Mutating an antibody against a type IV fimbriae assembly protein

The target is a type IV fimbriae assembly protein: MSAMNARQGILSLALKDKPALYSAYMPFVKGGGIFVPTPKRYMLGDEVFLLLTLPDSSERLPVAGKVIWTTPAGAQGNRAAGIGVQFPDGPEGEAVRNKIETLLAGLTTSDKPTHTM

The starting antibody Fv, numbered sequentially along each chain, is our first baseline: VH: QVQLVQSGAEVKKPGASVKVSCKAFGYTYTDYFMHWVRQAPGQGLEWVGWIIPEFGLTKYAQKFQGRVTMTRDTSISTAYMELSRLRSDDTAVYYCARSPLLRRLRDLIVWGQGTMVTVSS VL: DIQMTQSPSSVSASVGDRVTIACRASQDNSKNFNWYQQRPGKAPQLLIYAASNLKSGVPSRFSGSGSGTDFTLTINSLQPEDFATYYCQQNFFYLYTFGGGTKLEIK

Here is the predicted structure of the unmutated complex.
């Protein structure tokens, strides 16, 4: 695949509160992942640069990610079109996953639907 | 040919500001980080920060937070670094350098020629 | 910010020697770790990226190794053109830090 340009390869996701974070988080992805609503089309394996804002901070965290899941509009009932972005291997991905799981403490036993399940 | 060309040397007094420019040639300007790195005479390299030209998003080293502002003009593929409240220890060569946005390549391969900024009373 | 400790700060060696330069990061920062060579009056040039990958055109006598917090640059069979200053550099969440540098002087 040719390298993507910045408009295609740079994504932003701002999660305002813990319910939004819970809905977007993909704990079953190896190393963790996050669902990013987007009308843009991606291929599995595409490398993306995600600017992620978690509910506890206004800071945009730059996350190097890879597309590991896609959902076209309407494919799973009312779920938004978008992509699943896998966190990077190693300490960066571990830090992102740990931040998210710390923020979701107390919600980890919920069986509420998420964007991907 | 990929190239970064910087503005000329500056002489400033303490308390002033300086704005250095870096014009990019030979690549899609908005697809790369632009970094600024400085080096005082006889000293090591010091990362100042980066900007993502497509969005204008910046990240600065803690040491420069509050004194540095990085901007760009994408229509002329030019990055700018402004350093305010200059001190004599800000005397250095200031380099621009680019890095890719992709996660596995974060290296600084292409560098500008450097801009000498001298701060003296 | 992650701190980088580079040692030694200078080394004097003869042509043909093996030289090893070390860097320690204050925390595990993944393999996003580079080595640069800087000749006097010139901008730095990348030697090694992602801890151990040799940039195209760099002589094979240069090698990098390490993981976690400890990284090394090795120059086998030192040549006169290797007289320069060497810098390690890491990033963690795209926050970049250089080591203090190692000046290599040829006896």
């Amino acid at each position: 695949m040719s390298a993507m340009n910045a408009r295609q390869g740079i994504l932003s996701l701002a999660l305002k509160d813990k319910p939004a974070l819970y809905s977007a988080y993909m704990p079953f992805v190896k190393g963790g992942g996050i669902f990013v609503p987007t009308p843009k089309r991606y291929m599995l394996g595409d490398e993306v640069f995600l600017l992620l804002t978690l509910p506890d901070s206004s800071e945009r965290l730059p996350v190097a990610g890879k597309v590991i899941w896609t959902t076209p509009a309407g494919a799973q009932g009312n779920r938004a079109a978008g992509i699943g972005v896998q966190f990077p291997d190693g300490p960066e991905g571990e830090a992102v996953r740990n931040k998210i799981e710390t923020l979701l403490a107390g919600l980890t036993t919920s069986d509420k639907p998420t964007h991907t399940m | 040919q990929v190239q970064l060309v910087q503005s000329g040397a500056e002489v400033k007094k303490p308390g002033a500001s300086v704005k250095v420019s870096c014009k990019a040639f030979g690549y899609t300007y908005t697809d790369y980080f632009m970094h600024w790195v400085r080096q005082a005479p006889g000293q090591g390299l010091e990362w100042v920060g980066w900007i993502i030209p497509e969005f204008g998003l910046t990240k600065y080293a803690q040491k420069f937070q509050g004194r540095v502002t990085m901007t760009r003009d994408t229509s002329i593929s030019t990055a700018y670094m402004e350093l305010s409240r200059l001190r004599s220890d800000d005397t250095a060569v200031y380099y621009c350098a680019r890095s890719p946005l992709l996660r596995r390549l974060r290296d600084l391969i292409v560098w500008g020629q450097g801009t000498m900024v001298t701060v003296s009373s | 910010d992650i701190q980088m400790t580079q040692s030694p700060s200078s080394v004097s060696a003869s042509v043909g020697d093996r030289v090893t330069i070390a860097c320690r990061a204050s925390q595990d920062n993944s393999k996003n770790f580079n080595w640069y060579q800087q000749r006097p009056g010139k901008a730095p040039q990348l030697l090694i990226y992602a801890a151990s990958n040799l940039k195209s055109g760099v002589p094979s006598r240069f090698s990098g190794s390490g993981s976690g917090t400890d990284f090394t640059l090795t120059i086998n069979s030192l040549q006169p053109e290797d007289f320069a200053t060497y810098y390690c550099q890491q990033n963690f969440f795209y926050l970049y830090t250089f080591g203090g540098g190692t000046k290599l002087e040829i006896k």

All structures and binding changes here come from a computational model assessing predicted interfaces, not from measurements.

Q: VH Asp31 rests against target Asn5 and hydrogen-bonds to the backbone of target Ala6. Say we engineer in Asp31→Lys. Gain, loss, or no real change?

A: A large predicted loss. The model cannot place this mutant reliably, but a positive charge near target Arg7 is a plausible cause.

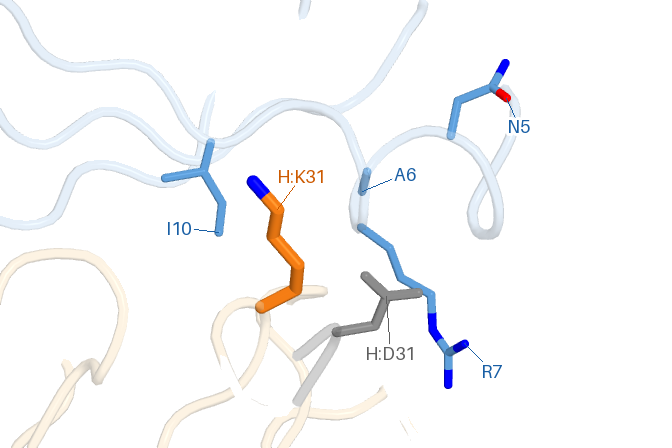
VH Asp31→Lys near target Asn5, Ala6 and Arg7, with the old side chain gray, the new one orange and the target blue. These views use one predicted model apiece and draw its polar contacts as dashes; the description keeps to bonds found in a majority of the models.

Q: VH Phe33 and VL Tyr94 both touch target Phe49, and the tyrosine also meets target Pro62. Does VH Phe33→Ile + VL Tyr94→Trp give the target a stronger partner?

A: No, a much weaker one is predicted, with no dependable pose. Either mutation could spoil the aromatic packing.

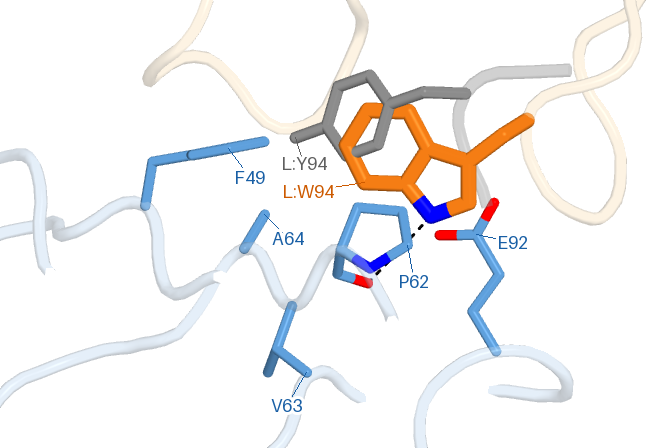
VL Tyr94→Trp near target Phe49, Pro62 and Ala64.

Q: Does VH Phe33→Met alone, replacing a ring that lies against target Phe49, improve binding?

A: No, predicted binding is worse, and the pose is uncertain. Flexible methionine is probably a poor substitute for a flat ring.

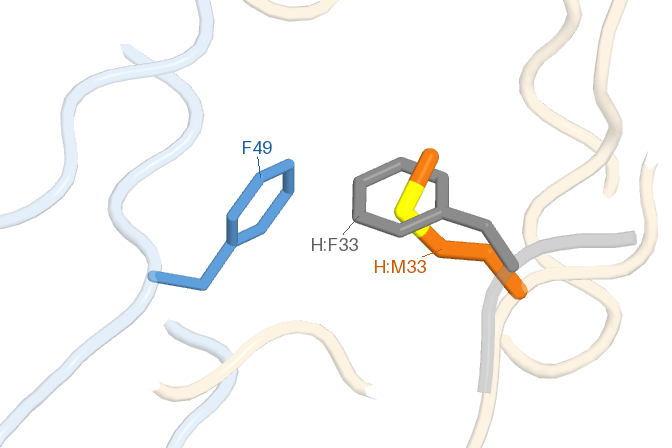
VH Phe33→Met beside target Phe49.

Q: VH Arg103 grazes target Glu47, while VL Phe92 covers target Pro91 and Glu92. Say we make VH Arg103→Ala + VL Phe92→Tyr. Gain, loss, or neither?

A: A large computed loss, with no trustworthy pose. Removing a positive charge near acidic residues could hurt, as could the added hydroxyl.

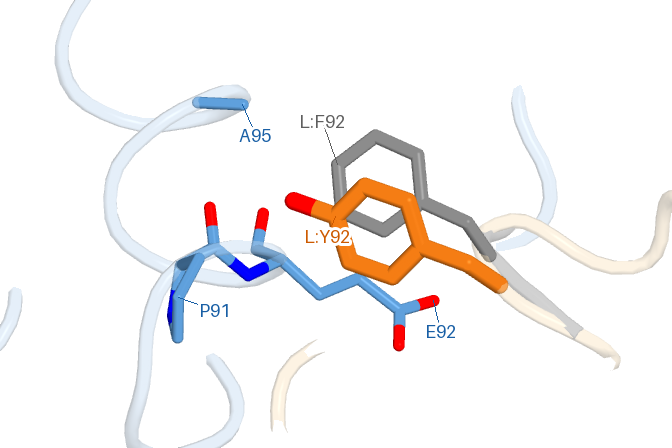
VL Phe92→Tyr near target Pro91, Glu92 and Ala95.

Q: VH Phe33 contacts target Phe49, and VL Ser30 contacts target Pro91. Does VH Phe33→Val + VL Ser30→Tyr make a stronger partner than the baseline?

A: No, a far weaker one in the model, and its placement is unclear. Valine may leave a gap, or tyrosine may crowd the proline.

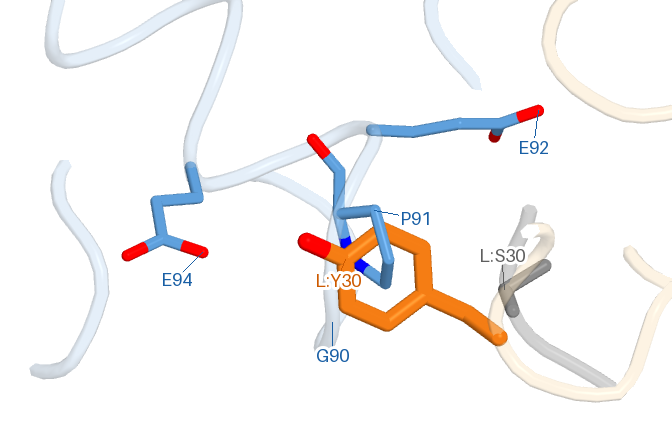
VL Ser30→Tyr, overlaid on the baseline pose, near target Pro91 and Glu92.

Q: VH Ile52, in CDR-H2, also leans on target Phe49. Does Ile52→Asp make the antibody bind better?

A: No, it is predicted to bind far worse. No reliable pose emerges, but burying a carboxylate against a hydrophobic ring is likely costly.

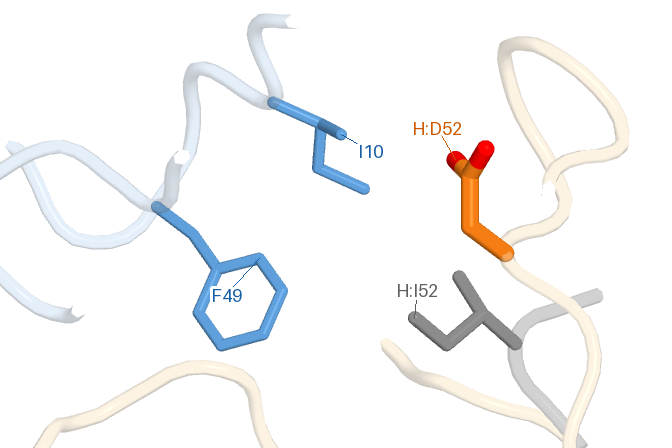
VH Ile52→Asp near target Ile10 and Phe49.

Q: VH Leu102, in CDR-H3, only brushes target Glu47. Say we introduce Leu102→Asn. Gain, loss, or no real change?

A: A large predicted loss, leaving the pose unresolved. That faint contact does not explain so big an effect.

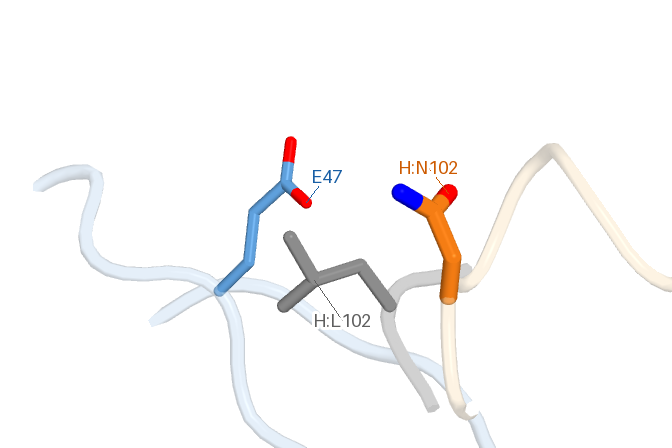
VH Leu102→Asn beside target Glu47.

Q: VH Ile52 sits against target Phe49, and VH Phe55 against target Ile10. Does VH Ile52→Leu + VH Phe55→Ile give the target a stronger partner?

A: Yes, a stronger one by prediction, and it becomes the baseline. VH Leu52 reaches both target Ile10 and Phe49, while VH Ile55 skims target Leu51. VH Asp31 lets go of target Asn5 and Ala6. The reshaped pair may fit this hydrophobic patch better, though neither mutation can be credited alone.

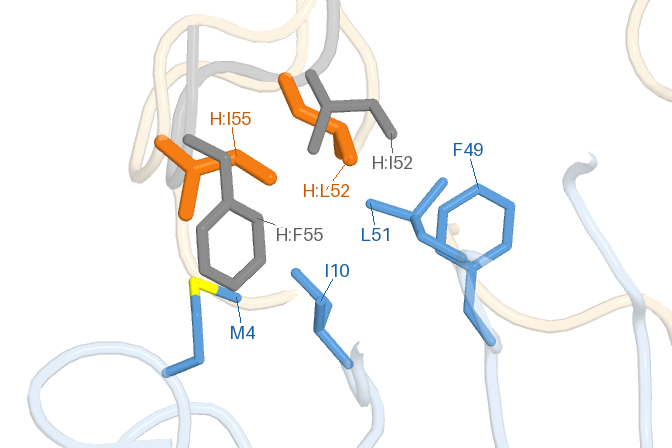
VH Ile52→Leu + VH Phe55→Ile near target Ile10, Phe49 and Leu51.

Q: VH Leu108, in CDR-H3, has no consistent contact with the target. Does Leu108→Arg improve binding?

A: Yes, predicted binding goes up sharply, and this mutant is the new baseline. VH Arg108 hydrogen-bonds to the backbone of target Ala3, and the pose shifts. VH Leu57 now meets target Arg60, VH Lys59 forms a salt bridge with target Glu59 as it does in the starting design, and the VH Leu101 backbone bonds to target Gln8. In exchange, VH Leu101 leaves target Ile10, and VH Arg106 loses its salt bridge to target Glu92. Arginine's long polar side chain plausibly anchors the target's N-terminal loop, though the wider rearrangement may matter as much.

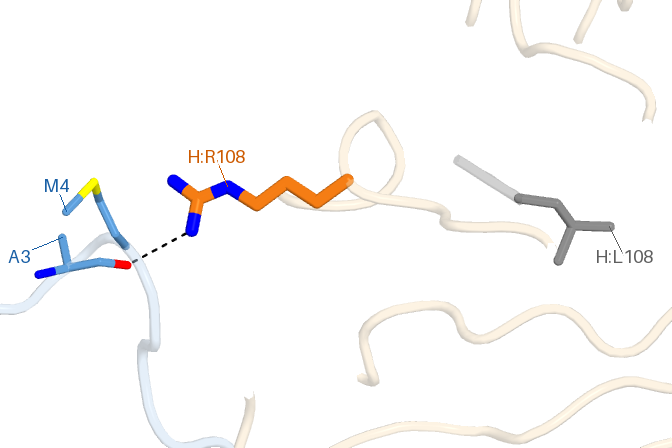
VH Leu108→Arg near target Ala3 and Met4, with the previous antibody overlaid on the new pose.

Q: VH Asp31 now forms a salt bridge with target Arg7 and a backbone hydrogen bond to target Gln8. VH Arg104 makes both kinds of link to target Glu47. Say we make VH Asp31→Phe + VH Arg104→Asn. Gain, loss, or neither?

A: No real predicted change, so the baseline stays. VH Phe31 lies against target Gln8 and Gly9, and VH Asn104 keeps the backbone bond. New packing, including VH Leu101 on target Gly9 and Ile10, may offset the lost salt bridges and hydrogen bonds to target Gln8.

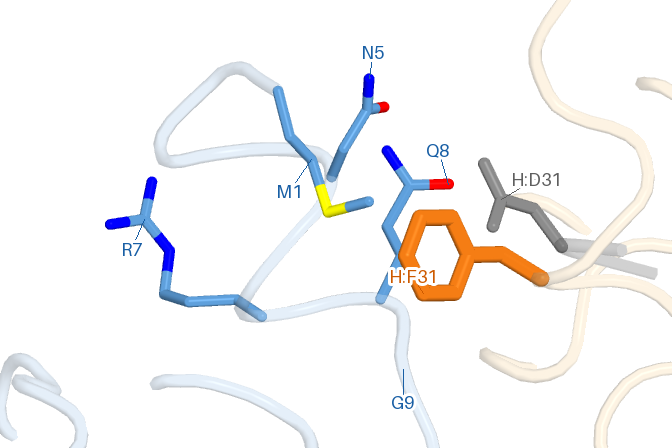
VH Asp31→Phe near target Arg7, Gln8 and Gly9.

Q: Does VH Asp31→Tyr alone, at that same contact with target Arg7 and Gln8, make a stronger partner?

A: No, an equivalent one in the model, and it is not kept. The tyrosine settles on target Gly9, while VH Leu101 and Leu102 lose their backbone bonds to target Gln8. The aspartate's salt bridge appears replaceable.

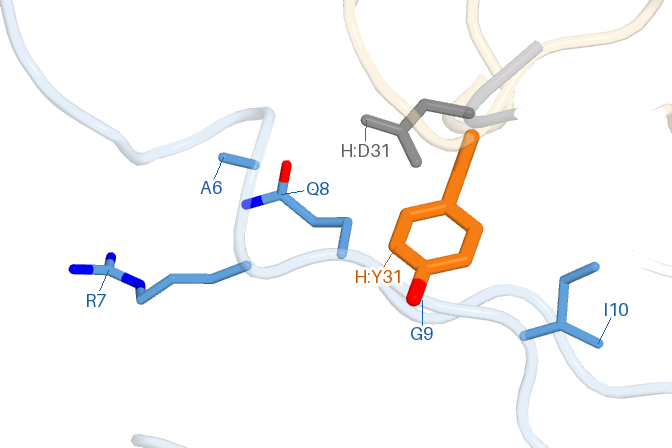
VH Asp31→Tyr near target Arg7, Gln8 and Gly9.

Q: VH Phe33 touches target Phe49, and VH Lys59 pairs with target Glu59. Does VH Phe33→Val + VH Lys59→Phe make the antibody bind better?

A: No, it is predicted to bind worse. Valine makes no lasting contact, and the new phenylalanine only grazes target Arg60 and Pro62. Losing the ring packing, the salt bridge and CDR-H3 bonds to target Gln8 probably outweighs fresh VL contacts with target Pro62 and Ala64.

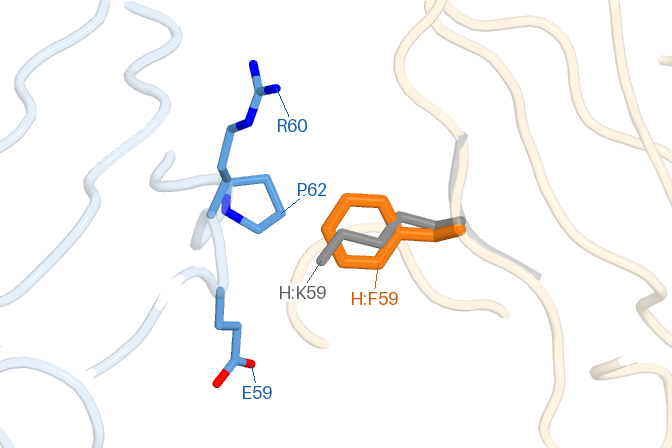
VH Lys59→Phe near target Glu59, Arg60 and Pro62.

Q: VH Lys59 bridges to target Glu59, while VH Leu101 nestles against target Gln8 and Phe49. Say we engineer VH Lys59→Asp + VH Leu101→Thr. Gain, loss, or no real change?

A: A large computed loss, without a credible pose. Aspartate may repel the glutamate, and threonine may be too small and polar to replace leucine.

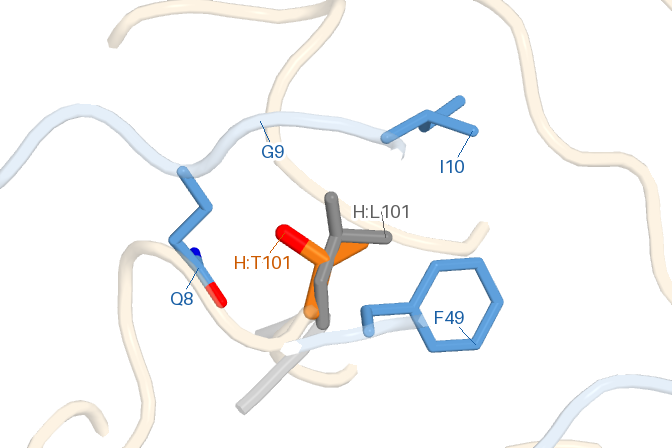
VH Leu101→Thr, overlaid on the baseline pose, near target Gln8 and Phe49.

Q: VH Asp31 engages target Arg7 and Gln8. VL Phe93 sits among target Leu61, Glu92, Ala95 and Val96. Does VH Asp31→Gln + VL Phe93→Lys give the target a stronger partner?

A: No, an equivalent one is predicted, and the baseline holds. VL Lys93 loses the ring's packing but retains a backbone bond to target Glu92. VH Gln31 touches target Gly9 and bonds to the backbone of target Ile10, while VL Tyr94 gains target Val63 and Ala64. Gains and losses may cancel.

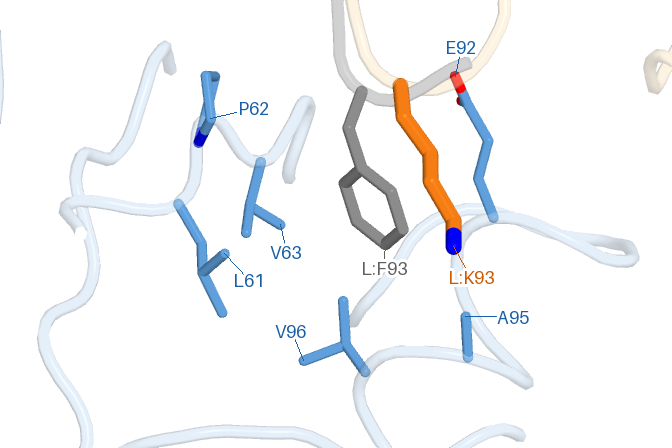
VL Phe93→Lys near target Leu61, Glu92, Ala95 and Val96.

Q: VH Arg104 pairs with target Glu47, and VH Leu105 rests on target Gln8. Does VH Arg104→Glu + VH Leu105→Lys improve binding?

A: No, predicted binding stays about the same, so neither mutation is kept. VH Lys105 finds no stable contact. VH Glu104 puts a like charge beside target Glu47 yet preserves its backbone bond there, suggesting that the backbone matters more than the charge.

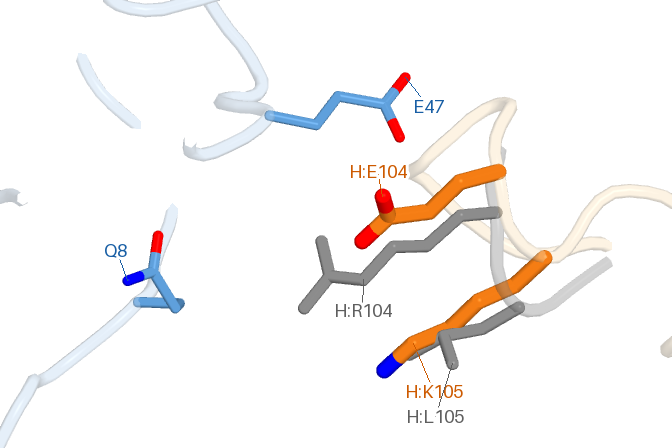
VH Arg104→Glu + VH Leu105→Lys near target Gln8 and Glu47.

Q: VH Leu52 contacts target Phe49, and VL Phe92 covers target Pro91 and Glu92. Say we make VH Leu52→His + VL Phe92→Leu. Gain, loss, or neither?

A: A large predicted loss. VH His52 touches target Ile10 instead of Phe49, while VL Leu92 keeps the same partners. Salt bridges from VH Lys59 to target Glu59 and VL Lys31 to target Asp89 disappear. Polar histidine may unsettle the hydrophobic patch, though losing the VL ring could contribute.

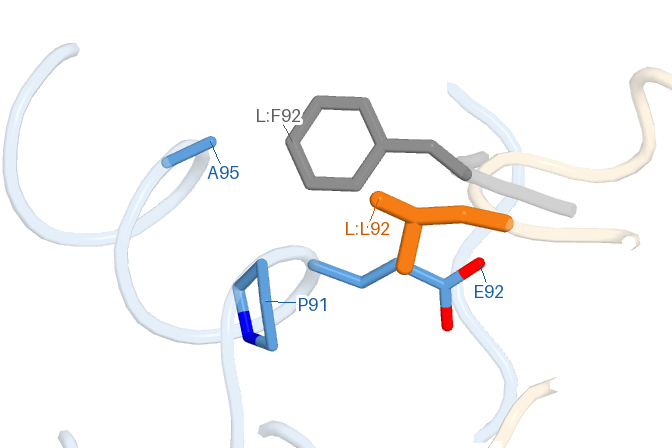
VL Phe92→Leu near target Pro91, Glu92 and Ala95.

Q: VH Lys59 pairs with target Glu59, and VL Tyr94 lies against target Phe49 and Pro62. Does VH Lys59→His + VL Tyr94→Ile make a stronger partner?

A: No, a far weaker one is expected, and the model cannot settle on a pose. Short, mostly neutral histidine probably cannot sustain the salt bridge, and isoleucine lacks tyrosine's broad face.

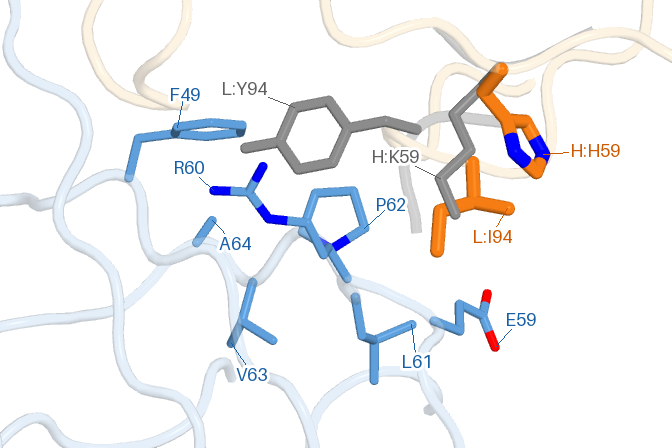
VH Lys59→His + VL Tyr94→Ile, overlaid on the baseline pose, near target Phe49, Glu59 and Pro62.

The best design of the series carries VH Ile52→Leu + VH Phe55→Ile + VH Leu108→Arg and is predicted to bind far better than the start: VH: QVQLVQSGAEVKKPGASVKVSCKAFGYTYTDYFMHWVRQAPGQGLEWVGWILPEIGLTKYAQKFQGRVTMTRDTSISTAYMELSRLRSDDTAVYYCARSPLLRRLRDRIVWGQGTMVTVSS VL: DIQMTQSPSSVSASVGDRVTIACRASQDNSKNFNWYQQRPGKAPQLLIYAASNLKSGVPSRFSGSGSGTDFTLTINSLQPEDFATYYCQQNFFYLYTFGGGTKLEIK

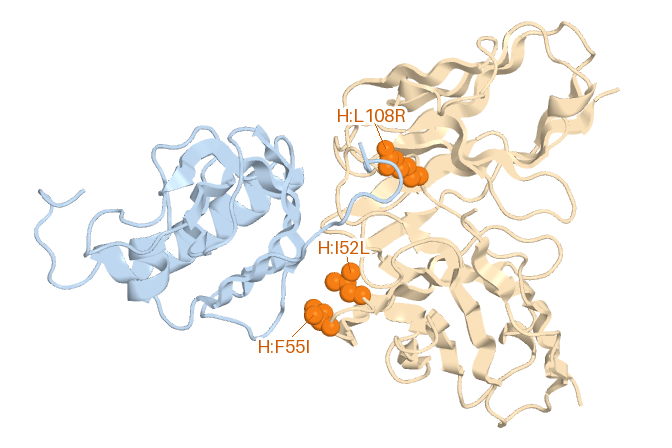
The final complex, with the target pale blue, the antibody pale orange and side chains that differ from the start as orange spheres.

The predictions favor hydrophobic cover for target Phe49 and Ile10, with rings at VH Phe33 and VL Tyr94 and aliphatic side chains at VH Leu52, Ile55 and Leu101. Around that core, they favor VH Arg108 reaching the target's N-terminal backbone, VH Lys59 facing target Glu59, VH Arg103 pairing with target Glu92, and VL Phe92 over target Pro91. VH Leu102 is also worth keeping, within a CDR-H3 stretch whose backbone bonds to target Gln8 and Glu47. Many of these preferences rest on paired mutations and remain tentative.

VH position 31 looks more forgiving in the final pose, as do VH 104, VH 105 and VL 93 in the combinations tried. The predictions argue against lysine at VH 31, at least in the starting design, against shrinking the rings around target Phe49, and against putting charged or polar side chains in place of the aliphatic ones beside it.